# Editing a helical minibinder against a bacterial PIN domain protein

A tyrosine on one of the target's helices stood out in this site, because both helices of the starting minibinder converged on it. The target was a bacterial PIN domain-containing protein, and the binder was 87 residues long.

Target sequence: MKDKFIDTNLWVYLYSSDSKALKVRELFHDIFPEIIISSQVLGELYNVIIKKNIKPAKDARVIVSDIAKYHTVVSIASRDVLKAVHLSEKYSFSYWDSLIIASAINNNCNILYSEDMQHRQKIENVLTIVNPFK

Starting design: GKKKKKKGGKKFKKFKKGEDFDMLLKKFIFFLKVFLNAILSLIDIIEEEIEEEEEEEEEEDEEEIEKLKELRKDIEETLEEINKAEE

All structures and binding outcomes here came from computational prediction, and none was measured. Each round edited the baseline, meaning the best design up to that point.

## Round 1: F30M+V34E+N37G+L40G

On the binder's first helix, Phe30 lay against target Leu14, Tyr70 and His71, and Val34 against target Leu14 and Tyr15. The backbone of binder Asn37 hydrogen-bonded to target Lys55, which Leu40 grazed. The edits were predicted to be damaging and were dropped. No reliable pose emerged. A charge in a nonpolar patch and helix-loosening glycines were both plausible causes.

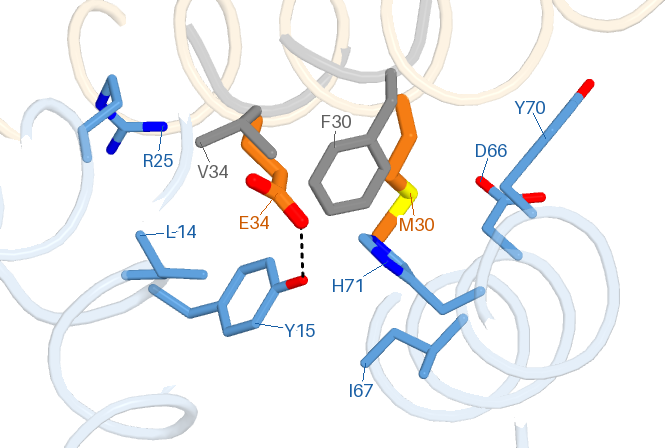
F30M and V34E near target Leu14, Tyr15 and Tyr70, with old side chains gray, new ones orange and target residues blue. Only one of the repeated predictions is pictured each time, with dashes for its possible hydrogen bonds; the discussion ignores those that don't recur across predictions.

## Round 2: F30N+N37A

This pair replaced the binder's Phe30 ring and trimmed Asn37, the neighbor of target Lys55. The variant was expected to be a weaker binder and could not be placed with confidence. A small polar asparagine probably suited the surface around target Leu14 poorly.

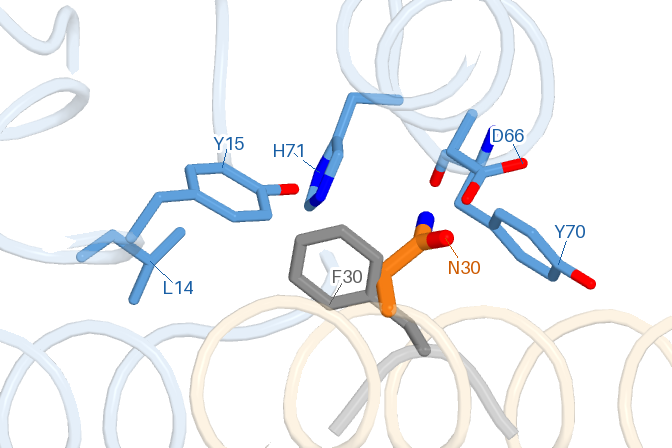
F30N, overlaid on the earlier pose, with target Leu14, Tyr70 and His71.

## Round 3: K26I+K27V+F31Y+V34Q

Binder Lys26 rested on target Tyr70, Lys27 and Phe31 on target His29 and Phe32, and Val34 on target Leu14 and Tyr15. Changing all four was predicted to be damaging. The pose was uncertain, perhaps because the new polar groups faced a largely hydrophobic surface.

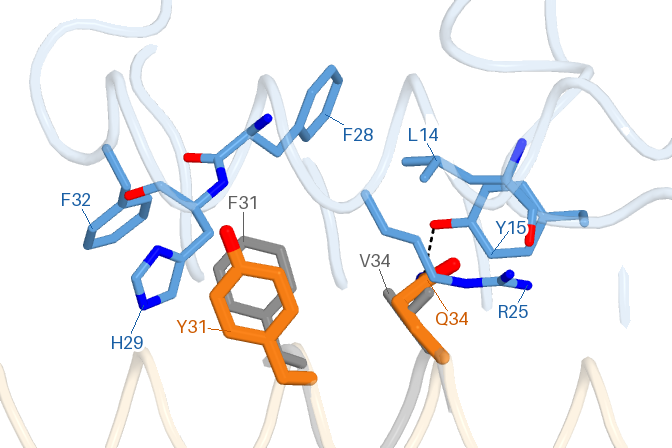
F31Y and V34Q with target Leu14, Tyr15, Phe28 and Phe32.

## Round 4: F30V+E86Q

Binder Phe30 changed along with Glu86, a second-helix residue that formed a salt bridge with target Lys69 and a hydrogen bond with target Tyr70. A weaker binder was expected, and no dependable complex was found. Valine may have been too short to replace the ring, though the lost charge could also have mattered.

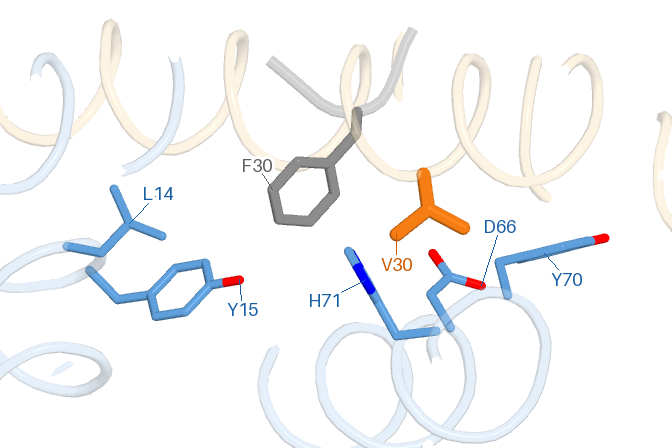
F30V with target Leu14, Tyr70 and His71.

## Round 5: K33R+N37A

Binder Lys33 formed a salt bridge with target Asp66, while Asn37 bonded to target Lys55 through its backbone. The edits were predicted to be tolerated, without a gain, so the baseline stayed. Arg33 kept the bridge and also reached target Tyr70, and Ala37 kept the backbone bond. This suggested that F30N had been the main problem in round 2.

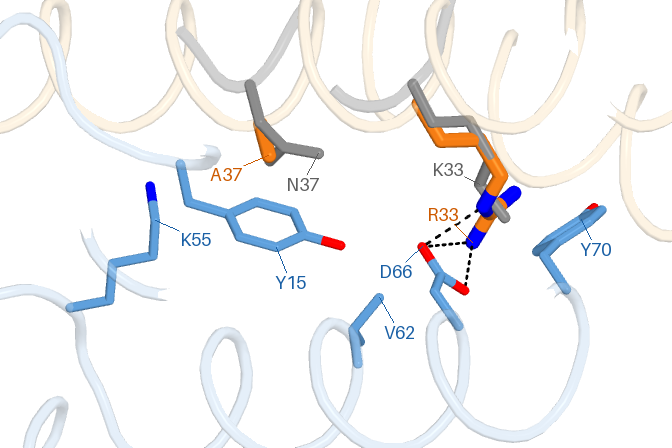
K33R and N37A with target Lys55, Asp66 and Tyr70.

## Round 6: E76Y+N83H

Neither Glu76 nor Asn83, on the binder's second helix, touched the target consistently. The variant was expected to be a much stronger binder and became the baseline. Tyr76 lay against target Asp59 and hydrogen-bonded to it, binder Asn37 gained contact with target Tyr15, and His83 made no lasting contact. Replacing an acid with a hydrogen-bond donor near an aspartate likely helped, although neither edit was tested alone.

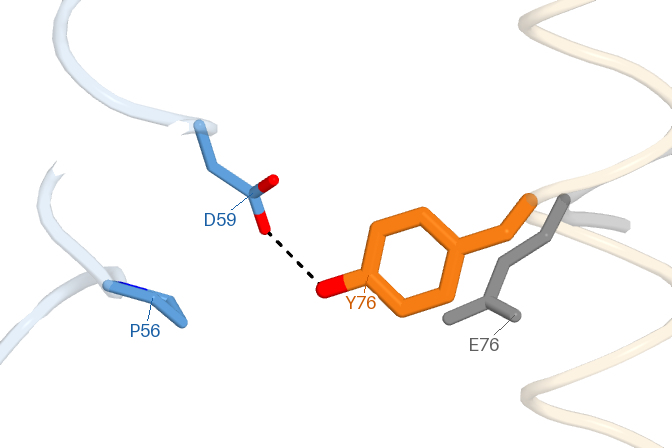
E76Y with target Pro56 and Asp59.

## Round 7: K26R+K27Y+F28T+E47I

Binder Lys26 touched target Tyr70, and Lys27 hydrogen-bonded to the backbone of target His29. Binder Phe28 and Glu47 had no stable target partners. This set was predicted to be damaging. Arg26 gained a bond to the target Tyr70 backbone, but Tyr27 left target His29 and lay against Phe32, Pro33 and His71. Losing the His29 bond may have outweighed the gain.

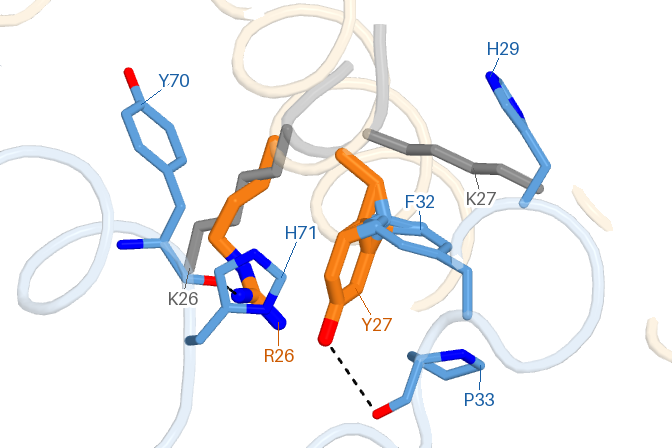
K27Y and K26R with target His29, Phe32 and Tyr70.

## Round 8: V34Q+Y76M

Binder Val34 sat against target Leu14, Tyr15 and Arg25, and Tyr76 bonded to target Asp59. Their replacement was predicted to be severely damaging and left no trustworthy pose. Methionine lacks tyrosine's hydroxyl, and glutamine would bring an amide into a nonpolar spot, so either could have been responsible.

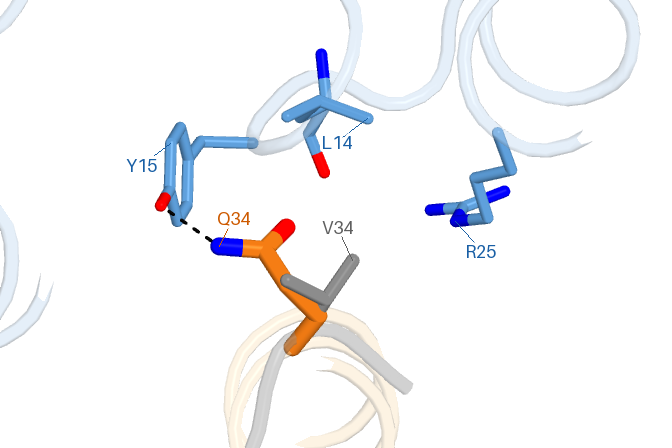
V34Q with target Leu14, Tyr15 and Arg25.

## Round 9: F30S+V34I+N37L+I45M

Binder Phe30 and Val34 both covered target Leu14, Asn37 met target Tyr15 and Lys55, and Ile45 brushed target Ser17. The result was expected to be a far weaker binder, with its placement unresolved. Loss of the Phe30 ring was again a likely contributor.

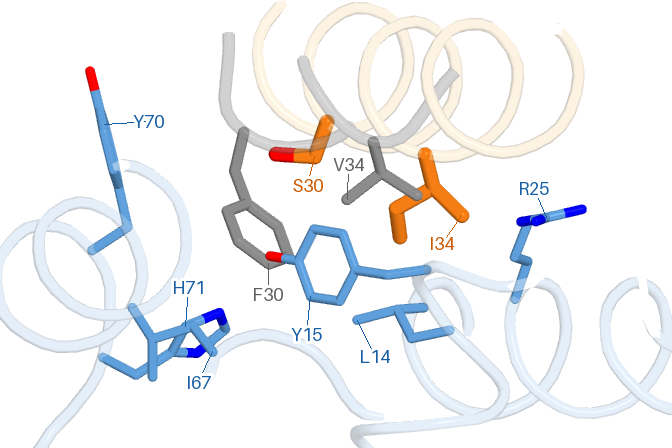
F30S and V34I, overlaid on the earlier pose, with target Leu14, Tyr15 and Tyr70.

## Round 10: K26R+I29Q+L40M+I45T

Binder Lys26 and Ile29 leaned on target Tyr70. Leu40 skimmed target Lys55 and Asp59, as Ile45 did target Ser17. The combination was predicted to be damaging. The contacts did not explain why, since they persisted and Arg26 added a bond to the backbone of target Lys69.

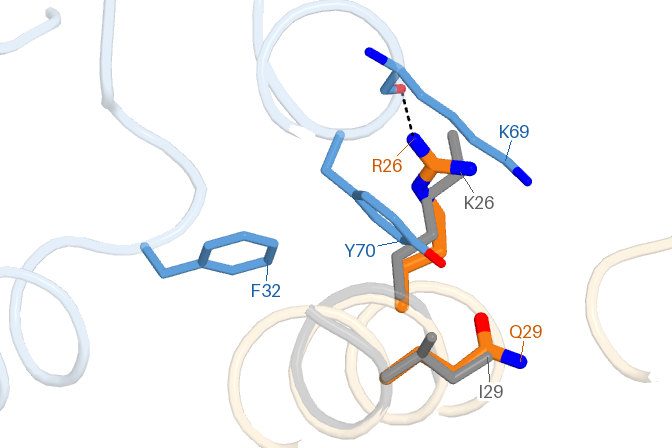
K26R and I29Q with target Phe32, Lys69 and Tyr70.

## Round 11: F31M+N37Q

Binder Phe31 nestled against target Phe28, His29 and Phe32, and Asn37 contacted target Tyr15 and Lys55. The pair was predicted to be advantageous and was carried forward. Gln37 added a hydrogen bond to target Lys55 and reached target Asp59 and Ile63. Met31 shifted to target Arg25, and binder Tyr76 picked up target Lys58. Glutamine's extra length plausibly helped, but its share could not be separated from methionine's.

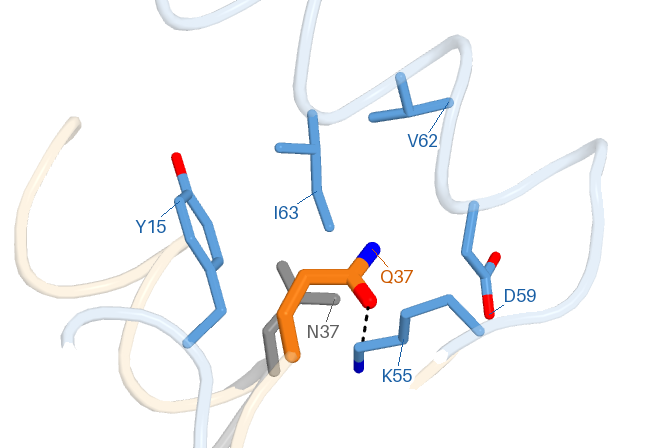
N37Q with target Tyr15, Lys55, Asp59 and Ile63.

## Round 12: M23L+K33Y

Binder Met23 covered target Phe32 and Pro33, and Lys33 paired with target Asp66. This variant was expected to be a weaker binder. Leu23 retained only Pro33, while Tyr33 touched target Asp66 and Tyr70 without a salt bridge. Leucine's shorter reach or tyrosine's bulk may have worsened the fit.

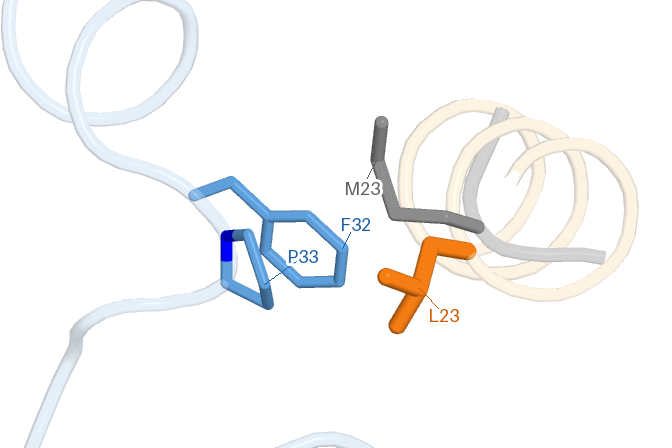
M23L with target Phe32 and Pro33.

## Round 13: S41Q+E86D

Binder Ser41 hydrogen-bonded to target Lys55, and Glu86 engaged target Lys69 and Tyr70. The edits were predicted to be neutral and were not kept. Gln41 bonded to target Ser17 instead, and Asp86 preserved the salt bridge and the Tyr70 bond, apparently an even exchange.

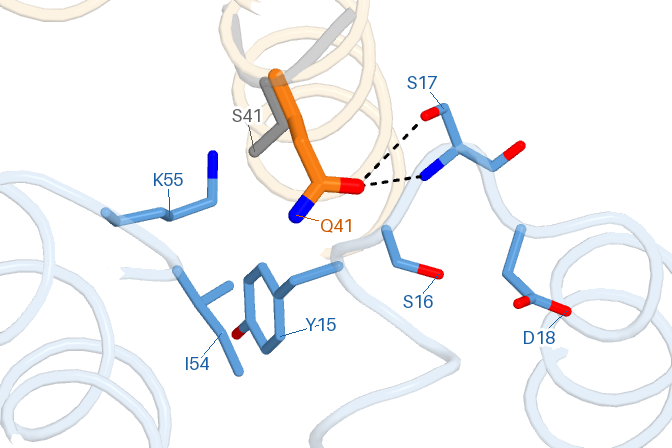
S41Q with target Ser16, Ser17 and Lys55.

## Round 14: L40G+E86D

Binder Leu40 made only glancing contact with target Lys55 and Asp59, while Glu86 held target Lys69 and Tyr70. A much weaker binder was expected. Asp86 kept its partners, but binder Gln37, Leu42 and Tyr76 lost their packing against target Asp59, Ser17 and Lys58, respectively. Since E86D had been tolerated alongside S41Q, suspicion fell on glycine destabilizing the helix.

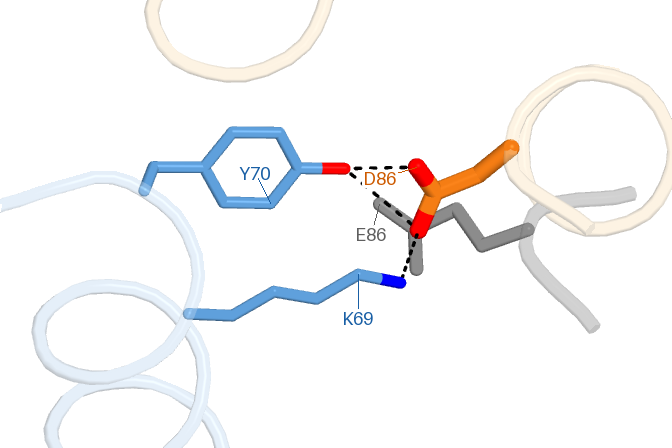
E86D with target Lys69 and Tyr70.

## Round 15: I29Q+A38S+L40V+E86A

Binder Ile29 and Glu86 both touched target Tyr70, while Ala38 and Leu40 lay at the fringe near target Lys55. These edits were predicted to be highly damaging, and no convincing pose remained. Serine and valine favor helices less than the residues they replaced, which may have compounded the changes around Tyr70.

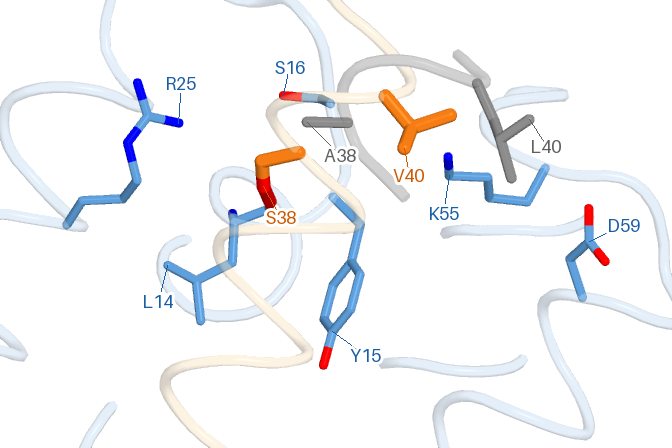
A38S and L40V with target Tyr15, Lys55 and Asp59.

## Round 16: I29V+L42A

Binder Ile29, on target Tyr70, and Leu42, on target Ser17, were both shortened. Predicted binding was about unchanged, and the baseline stood. Val29 still reached Tyr70, while Ala42 hardly met Ser17, suggesting that this loop contact contributed little.

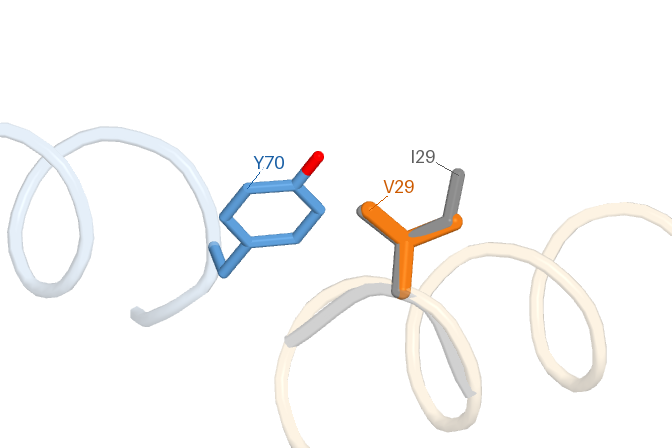
I29V with target Tyr70.

## Round 17: I29V+E86M

The same trim beside target Tyr70 came with replacement of binder Glu86, the charge partner of target Lys69. The pair was predicted to be tolerated but was not adopted. Val29 held its contact, and Met86 made only a backbone hydrogen bond to Lys69. The salt bridge therefore appeared dispensable.

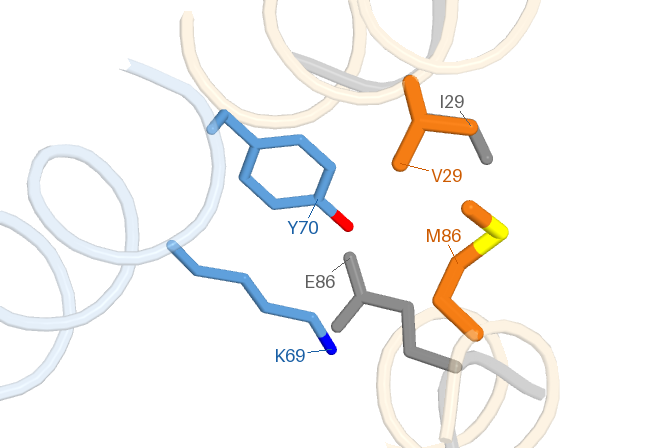
E86M and I29V with target Lys69 and Tyr70.

## Round 18: K26R+K33L+V34A+L42K

Binder Lys26 touched target Phe32 and Tyr70, and Lys33 paired with target Asp66. Val34 rested on target Leu14 and Tyr15, and Leu42 on target Ser17. The variant was expected to be a stronger binder and replaced the baseline.

Arg26 bonded to the backbone of target Lys69 and Tyr70, and Leu33 settled against Tyr70. Ala34 and Lys42 kept their predecessors' partners, while the salt bridges to target Asp66 and Lys69 disappeared. Binder Phe30 gained target Phe28, and Ala38 and Ser41 engaged target Tyr15. The smaller Ala34 may have let the helix sit closer, though no edit was isolated.

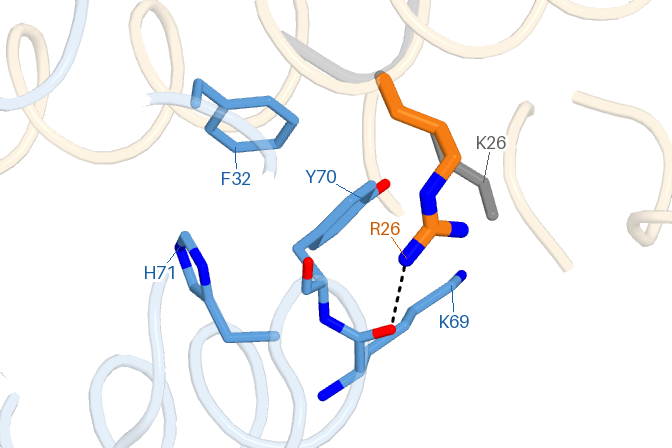
K26R with target Phe32, Lys69, Tyr70 and His71.

## The resulting design and the target's preferences

The best design came from round 18 and carried K26R+F31M+K33L+V34A+N37Q+L42K+E76Y+N83H. It was expected to be a much stronger binder than the start, and its interface was modelled with confidence.

Final design: GKKKKKKGGKKFKKFKKGEDFDMLLRKFIFMLLAFLQAILSKIDIIEEEIEEEEEEEEEEDEEEIEKLKELRKDIYETLEEIHKAEE

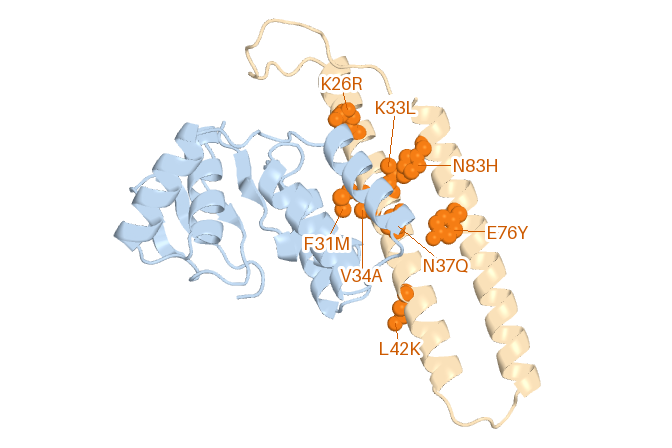
The whole final complex, with the target pale blue, the binder pale orange and side chains that differ from the start as orange spheres.

The predictions favored a nonpolar helix face over target Leu14, Tyr15, Phe28, Phe32 and Tyr70. At its center were binder Phe30 and a small nonpolar residue at 34, supported by hydrophobic side chains at 23, 29, 31 and 33.

Around that core they favored hydrogen bonds: binder Arg26 and Lys27 to the target backbone, Gln37 to target Lys55, and Tyr76 to target Asp59. Arg26 also appeared in two variants predicted to be weaker, so it was no guarantee of improvement. Salt bridges from binder positions 33 and 86 seemed optional, and position 42 was permissive.

The predictions disfavored every variant that removed binder Phe30, made position 34 polar, put glutamine at 29 or placed glycine at 40. Because edits always came in groups, these preferences for single positions remained inferences.